Client: The target is a DUF5615 domain-containing protein from Kosakonia, possibly just one domain of it. The site mixes arginine-rich strands, acidic helices and patches of hydrophobic side chains. How does an antibody Fv accommodate both charges while covering the greasy parts?

The target sequence is: MTSNKRWLSFILAEEGTFDALLCKFERAFQQPLICRDDKGRYIARAVCQDFEIQVIDKQDRLSELLCDEHYVLDVIIASDDHFNEAFEARIKALLSDHAIQWTRRRWAPHSLS

The starting Fv, with heavy chain (HC) and light chain (LC), is: VH: EVQLEQSGAELMKPGASVKISCKATGYDIGFLEMEWIKQRPGHSLEWIGEINTRFGSGYYNEKVKGKVTFTADASSNTAYMQLSSLTSEDSAVYYCARGDWALDYWGQGTTLTVSS VL: DIELTQSPATLSVTPGDSVSLSCRASQSGNIILHWYQQKSHESPRLLIKYNSKLESGIPSRFSGSGSGTDFTLSINSVETEDFGVYFCQQSLQDPLTFGGGTKLDIK

A model of the two together, with the target as the first chain:
């Protein structure tokens, strides 16, 4: 049986610090976010009951240029049970209820080949 | 290799409807959303919208609300765009495209001519 | 909607020249920009993504730069296969929008 992960990704429109953003996500998802330095970029992760999230800092410190990139939320599902319109709407509502703003979202497979 | 093959050119009369197909090979269209783009002579490329091909939901540019409908058929790995109530403003080349955030694969385009 | 204004509309050059194509966004703040090439009677081809990342298989004479509202596609030593139209496109927010294009012609 092949298990395919999928990502629902959001470009976030948040202006505050990474730490302030993480506080919003901890309230929204009711899970602690564990921050790690991933090759010069901070990534904060939480495991929810039936999916995972990661929040990616906009600063890439290994780049010789400071980029004005956006914060990113990835919602990672382990099965297609959540690959549907209802789950997407649930995540959007959760972001809206906690004043987490975003400009664009996309579904993508995590890594299939 | 990934390829997007579109249906052939269409010559249509005003008021008609047309359905353009985009058949994917080399990947399952349910893996990525499919984008649709319009290009009229002398105009910029225009994003029409996208379809999540797994659950069949379309996300449309507000400017085309009511004109365009996206569908997909998983068994044939094909996405479709239907244009209704055709006018001369609909004469253009239409592309399907896919990509993560940038559009890395494009169909060959389908020329639609609407003339009275 | 984010408008993208490309200039010049047409640029006539001789093979071997180096050129820069401009794309200007109607609003500032973290534009995510991509560049495409379209040759006559062909579909667009992705050249540069995320402002400056060269797409796999694209010659290194192409490069992208810029920030804020001003973005540039550079072609170092233009070759005969480079003639065509170049479009910028933003993916920061819906609706996705494209610039009007710059036509690169042989002089």
């Amino acid at each position: 049986m092949t298990s395919n992960k999928r990502w629902l990704s959001f470009i976030l429109a948040e202006e505050g610090t990474f730490d302030a953003l993480l506080c919003k996500f901890e309230r929204a998802f009711q899970q602690p976010l564990i921050c790690r330095d991933d090759k010069g970029r901070y990534i904060a992760r939480a495991v929810c009951q039936d999916f995972e999230i990661q929040v990616i800092d906009k600063q890439d410190r290994l780049s010789e240029l400071l980029c004005d990139e956006h914060y990113v939320l990835d919602v990672i599902i382990a099965s297609d049970d959540h690959f549907n319109e209802a789950f997407e709407a649930r995540i959007k509502a959760l972001l809206s209820d906690h004043a987490i703003q975003w400009t664009r979202r996309r579904w993508a497979p995590h890594s299939l080949s | 290799e990934v390829q997007l093959e579109q249906s052939g050119a269409e010559l249509m009369k005003p008021g008609a409807s047309v359905k353009i197909s985009c058949k994917a090979t080399g990947y399952d269209i349910g893996f990525l959303e499919m984008e649709w783009i319009k290009q009229r002579p002398g105009h910029s490329l225009e994003w029409i919208g996208e379809i999540n091909t797994r659950f069949g939901s379309g996300y449309y540019n507000e400017k085309v609300k009511g004109k365009v409908t996206f569908t997909a058929d998983a068994s044939s790995n094909t996405a479709y765009m239907q244009l209704s109530s055709l006018t001369s403003e609909d004469s253009a080349v239409y592309y399907c495209a896919r990509g993560d955030w940038a559009l890395d694969y494009w169909g060959q385009g389908t020329t639609l001519t609407v003339s009275s | 909607d984010i408008e993208l204004t490309q200039s010049p509309a047409t640029l006539s050059v001789t093979p071997g020249d180096s050129v820069s194509l401009s794309c200007r966004a109607s609003q500032s703040g973290n534009i995510i920009l991509h560049w495409y090439q379209q040759k006559s009677h062909e579909s667009p081809r992705l050249l540069i993504k995320y402002n400056s990342k060269l797409e796999s298989g694209i010659p290194s004479r192409f490069s992208g730069s810029g920030s804020g509202t001003d973005f540039t596609l550079s072609i170092n030593s233009v070759e005969t296969e480079d003639f065509g139209v170049y479009f910028c496109q933003q993916s920061l927010q819906d609706p996705l929008t494209f610039g009007g294009g710059t036509k690169l012609d042989i002089k």

Consultant: Burying a charge costs hydration unless a partner compensates, so placement matters. Every structure and binding effect here is inferred by computation, not observed. Numbering runs sequentially along each chain, without an antibody scheme. Each mutant is compared with the template, the best design so far. Initially that is the starting Fv, which has no reliably predicted binding position.

Client: Does LC Ile31Val/Ile32Pro/Gln93Ile do anything to binding at all?

Consultant: Yes, it is predicted to weaken it. In CDR-L1, valine trims a side chain and proline constrains the backbone, while CDR-L3 loses a polar amide. Neither design docks convincingly, so contacts cannot explain the decline.

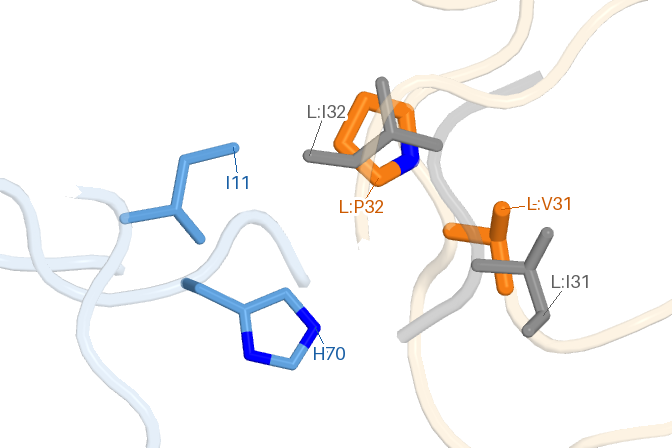
LC Ile31Val/Ile32Pro near target Ile11 and His70, with old side chains gray, new ones orange and target residues blue. Dashes in these pictures mark polar contacts in a single prediction; the text follows the consensus of the predictions, so the two can differ.

Client: Does binding survive HC Gly30His intact?

Consultant: No, predicted binding weakens. Histidine adds a ring to CDR-H1 and restricts a backbone that glycine leaves flexible. That could matter, but the placement remains too uncertain to say.

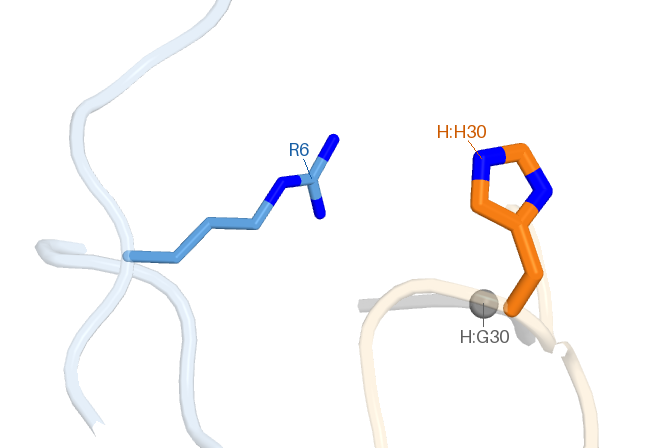
HC Gly30His beside target Arg6.

Client: Does HC Tyr59Phe leave binding unchanged?

Consultant: No, computed binding goes down. This CDR-H2 substitution keeps the ring and removes the hydroxyl, along with its capacity for hydrogen bonding. With neither version clearly placed, I cannot name a lost partner.

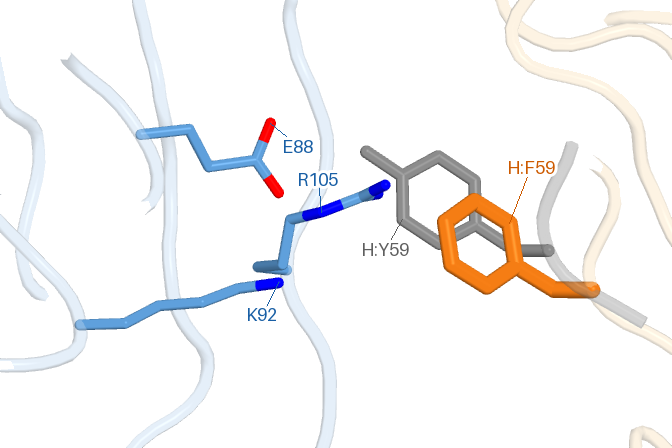
HC Tyr59Phe with target Glu88, Lys92 and Arg105.

Client: Does HC Leu32Arg/Asn52Trp/Phe55Thr have any effect?

Consultant: Yes, it weakens modelled binding. CDR-H1 gains a positive charge, and CDR-H2 gains a large ring at one position while losing one at another. The docking stays unresolved, and no single substitution can be blamed.

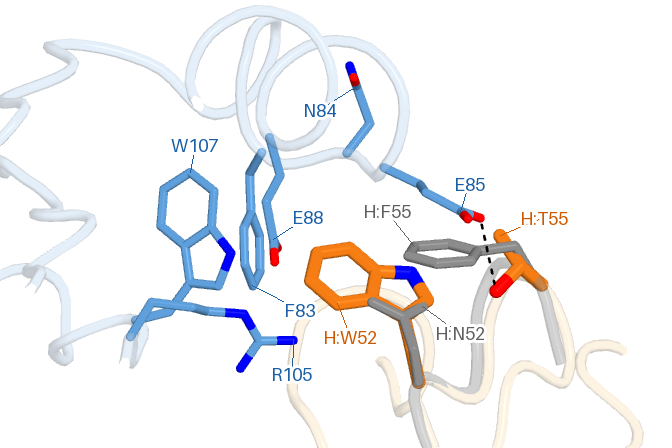
HC Asn52Trp/Phe55Thr near target Phe83, Glu85 and Trp107, with the old binder overlaid on the new pose.

Client: Does binding come through HC Leu32Tyr/Phe55Trp with LC Asn30Asp intact?

Consultant: No, it is expected to weaken. Two HC loops get larger aromatics and CDR-L1 gets an acid. These are plausible groups to offer arginines, but no dependable interface emerges to explain the result.

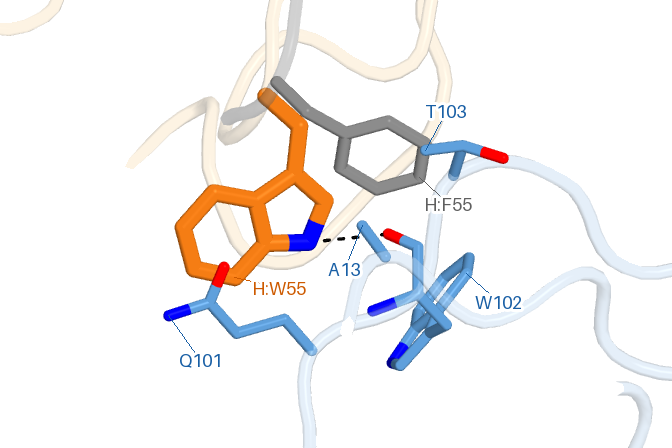
HC Phe55Trp near target Gln101, Trp102 and Thr103, with the old binder overlaid on the new pose.

Client: Is binding unchanged by HC Phe55Leu alone?

Consultant: No, the prediction goes down. Leucine keeps this CDR-H2 position hydrophobic but gives up the flat aromatic face. That hints that hydrophobicity alone is insufficient, although there are no trustworthy contacts to confirm it.

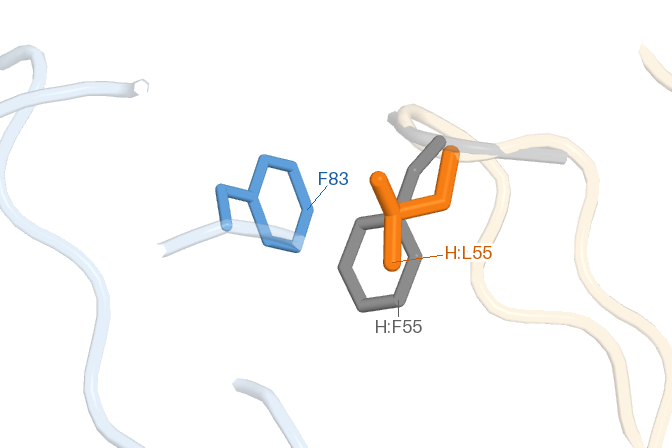
HC Phe55Leu beside target Phe83, with the old binder overlaid on the new pose.

Client: Does LC Asp94Arg do anything to binding?

Consultant: Yes, it weakens it in the prediction. Reversing this CDR-L3 charge may be unfavorable against an arginine-rich surface. That is only an inference, since the Fv still has no settled position.

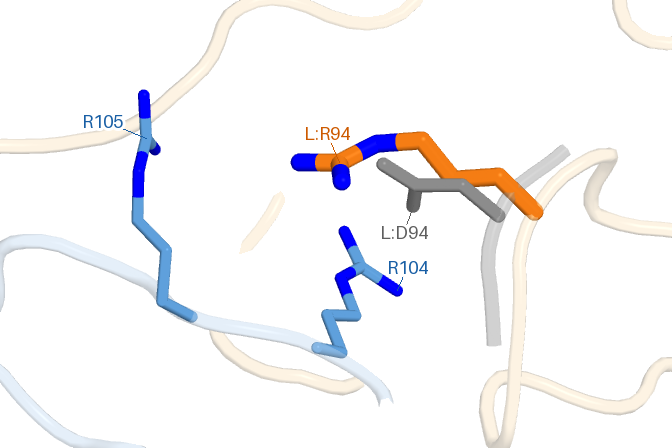
LC Asp94Arg with target Arg104 and Arg105.

Client: Does binding survive HC Arg54His?

Consultant: Yes, and it is predicted to improve. The Fv now docks with confidence, and HC His54, in CDR-H2, rests against target Phe83. A compact, mostly neutral ring probably suits that aromatic neighbor better than a long cation, and it removes positive charge from a binder facing several arginines. This mutant becomes the template.

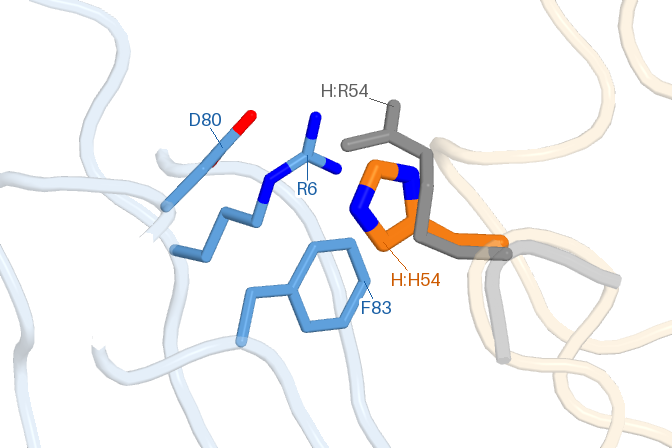
HC Arg54His with target Arg6, Asp80 and Phe83.

Client: Does HC Phe55Met/Asp100Glu with LC Leu96Arg leave binding as it is?

Consultant: No, modelled binding goes down, and the Fv sits differently. In the template, HC Phe55 lies against target Phe83, Asn84, Glu85 and Trp107, whereas methionine meets Gln101 instead. HC Asp100, in CDR-H3, only grazes target Arg106. Its replacement contacts target Glu85 and forms a salt bridge with Lys92, but comes close to negatively charged Glu88.

In CDR-L3, LC Leu96 packs against target Arg104, while the new arginine lies near the like charge of Arg105. Lost aromatic packing and repulsion could both contribute, but their shares cannot be separated.

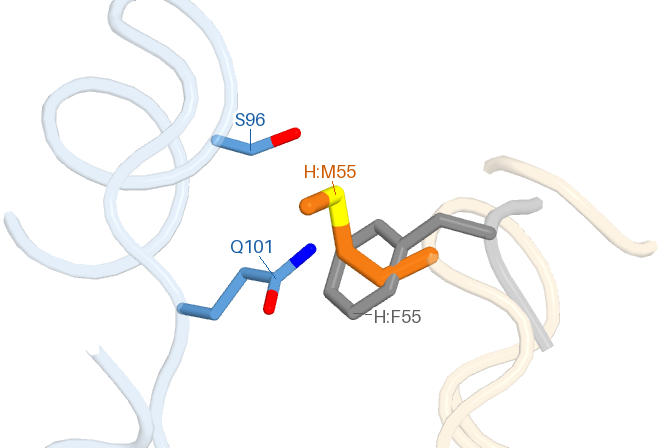
HC Phe55Met near target Ser96 and Gln101, with the old binder overlaid on the new pose.

Client: Does HC Leu32Phe make any difference?

Consultant: Yes, it strengthens predicted binding. Both side chains contact target Ala108 and Pro109, and neighboring HC Phe31 now also reaches target Asn4. Aromatic faces pack well against proline rings, so phenylalanine may seat CDR-H1 more snugly. The template now carries HC His54 and Phe32.

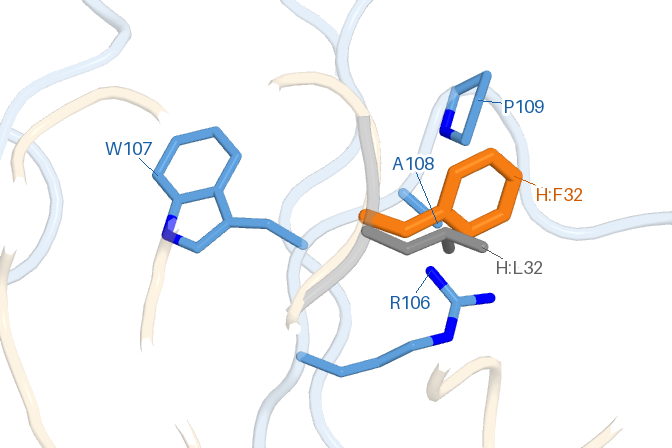
HC Leu32Phe with target Arg106, Trp107, Ala108 and Pro109.

Client: Does binding stay intact with HC Glu50Leu?

Consultant: No, computed binding weakens, and the docking changes. HC Glu50, in CDR-H2, forms salt bridges with target Arg104 and Arg105, while leucine merely packs against Arg104. In this background, losing those charge pairs apparently goes uncompensated, so the template stays.

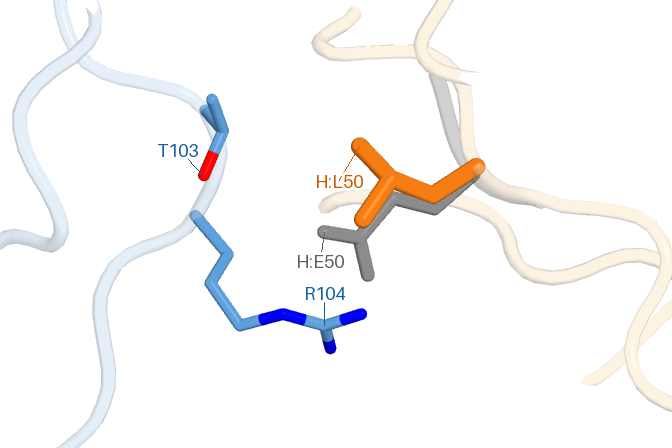
HC Glu50Leu near target Thr103 and Arg104, with the old binder overlaid on the new pose.

Client: Does HC Phe31Tyr/Glu50Leu/Asn52Ile leave binding unchanged?

Consultant: No, predicted binding goes up. The salt bridges from HC position 50 disappear again, with leucine only brushing target Arg104 and Arg105. However, where HC Asn52 skims target Phe83 and Trp107, isoleucine packs against Trp107, offering hydrocarbon to the indole ring. HC Tyr31 keeps the contacts with target Arg6 and Pro109 but loses Asn4, and HC Tyr59 gains a hydrogen bond to target Lys92.

Since Glu50Leu alone is unfavorable, its companions seem to offset or change its effect. All three substitutions enter the template.

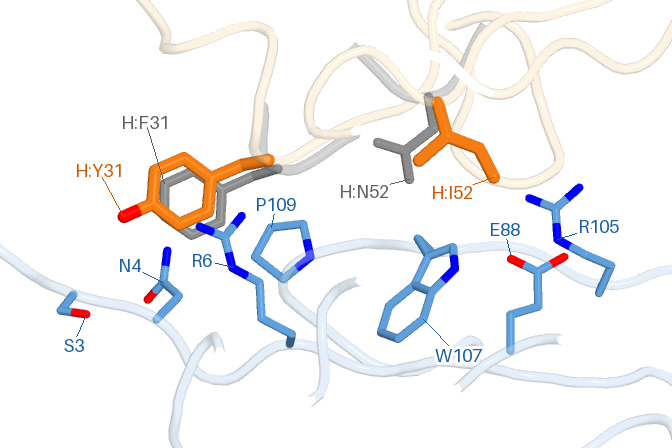
HC Phe31Tyr/Asn52Ile with target Arg6, Trp107 and Pro109.

Client: Does HC Tyr31Arg affect binding at all?

Consultant: Yes, it is expected to weaken it. Arginine retains the CDR-H1 packing against target Arg6 and Pro109 and adds a hydrogen bond to the target Ser3 backbone. But it brings positive charge close to Arg6, and HC Glu33 loses its packing against target Trp107. Those costs probably outweigh the new bond.

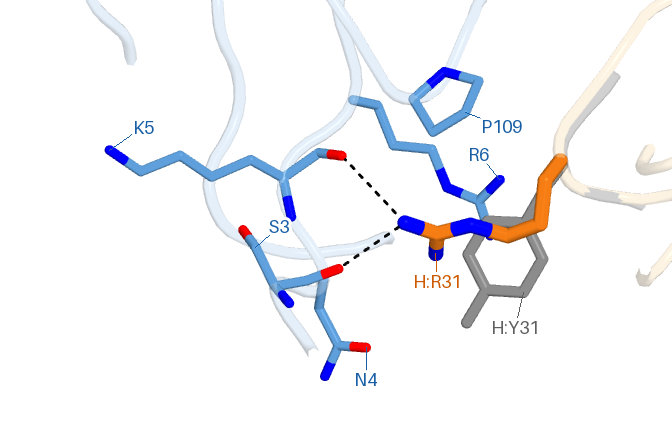
HC Tyr31Arg with target Ser3, Arg6 and Pro109.

Client: Does binding survive HC His54Ile/Asp100Glu with LC Leu96Tyr?

Consultant: No, predicted binding falls sharply, and the Fv no longer has a credible position. In the template, HC His54 contacts target Phe83 and LC Leu96 contacts target Arg104. HC Asp100 by now forms a salt bridge with target Arg106 and a hydrogen bond to His110.

The mutant swaps a ring for a branched chain, lengthens the acid and enlarges the leucine position. Any of these could spoil a close fit, and none is isolated.

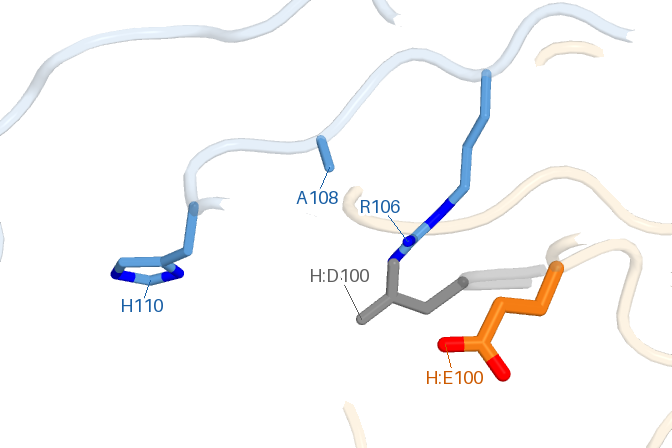
HC Asp100Glu with target Arg106, Ala108 and His110.

Client: Does HC Tyr31Phe leave binding unchanged?

Consultant: Yes, essentially unchanged in the prediction, so the template keeps tyrosine. Either ring lies against target Arg6 and Pro109, making the hydroxyl look dispensable. This mutant also differs from the unfavorable Glu50Leu mutant only by HC Asn52Ile. That points to isoleucine as the compensating substitution, at least when Leu50 is present.

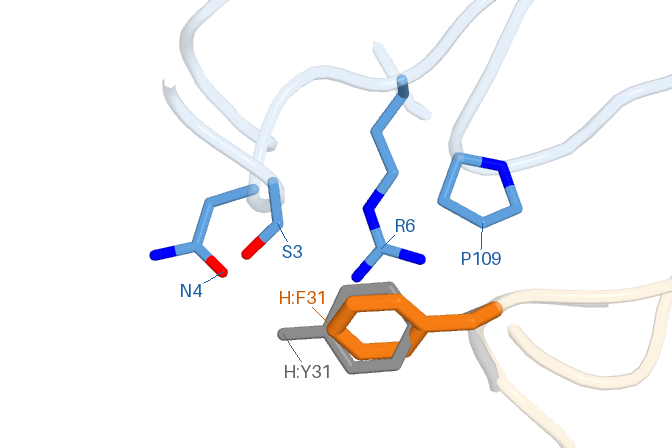
HC Tyr31Phe with target Arg6 and Pro109.

Client: Which design comes out best overall?

Consultant: The one carrying HC Phe31Tyr/Leu32Phe/Glu50Leu/Asn52Ile/Arg54His, with the original LC. It has a confidently modelled interface and far better predicted binding than the start.

Its sequences are: VH: EVQLEQSGAELMKPGASVKISCKATGYDIGYFEMEWIKQRPGHSLEWIGLIITHFGSGYYNEKVKGKVTFTADASSNTAYMQLSSLTSEDSAVYYCARGDWALDYWGQGTTLTVSS VL: DIELTQSPATLSVTPGDSVSLSCRASQSGNIILHWYQQKSHESPRLLIKYNSKLESGIPSRFSGSGSGTDFTLSINSVETEDFGVYFCQQSLQDPLTFGGGTKLDIK

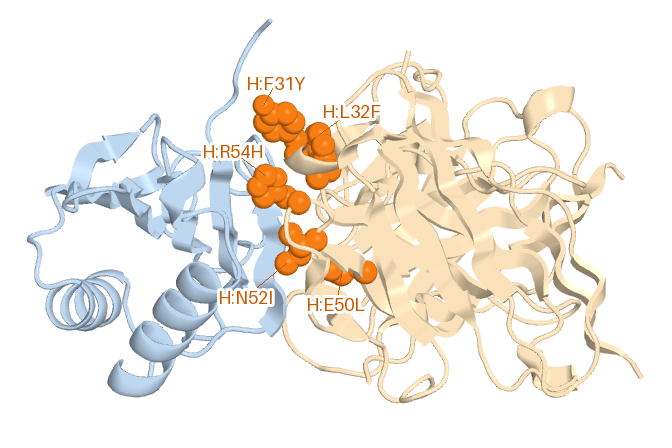
The final complex, with the target pale blue, the binder pale orange and side chains that differ from the start as orange spheres.

Client: What does this target want from a binder?

Consultant: The predictions favor well-placed acids along its arginine-rich strand. HC Glu35 and LC Asp94 pair with target Arg104, HC Glu33 with Arg105, and HC Asp100 with Arg106. HC Trp101 lies across all three arginines and target Ser9, Ile11 and Leu112. Several of these binder positions are never varied, so their importance is inferred from contacts alone.

Around that strand, the predictions favor rings and hydrophobic packing. That means aromatics at HC 31 and 32 against target Pro109, isoleucine at HC 52 against Trp107, histidine at HC 54 against Phe83, and phenylalanine at HC 55 spanning both of those target rings. Hydroxyls serve the target's charged helix, with HC Ser57 bonding to Glu85 and HC Tyr59 to Glu88 and Lys92. At the edges, LC Ile32 covers target Ile11 and His70, LC Tyr50 covers Leu112, and LC Leu96 rests against Arg104.

The predictions disfavor arginine at HC 31, HC 54 and LC 94, leucine at HC 55, and removing HC Glu50 without compensating packing. They also counsel caution with HC Asp100 and LC Leu96, since both mutants that replace them fare worse, though always alongside another substitution.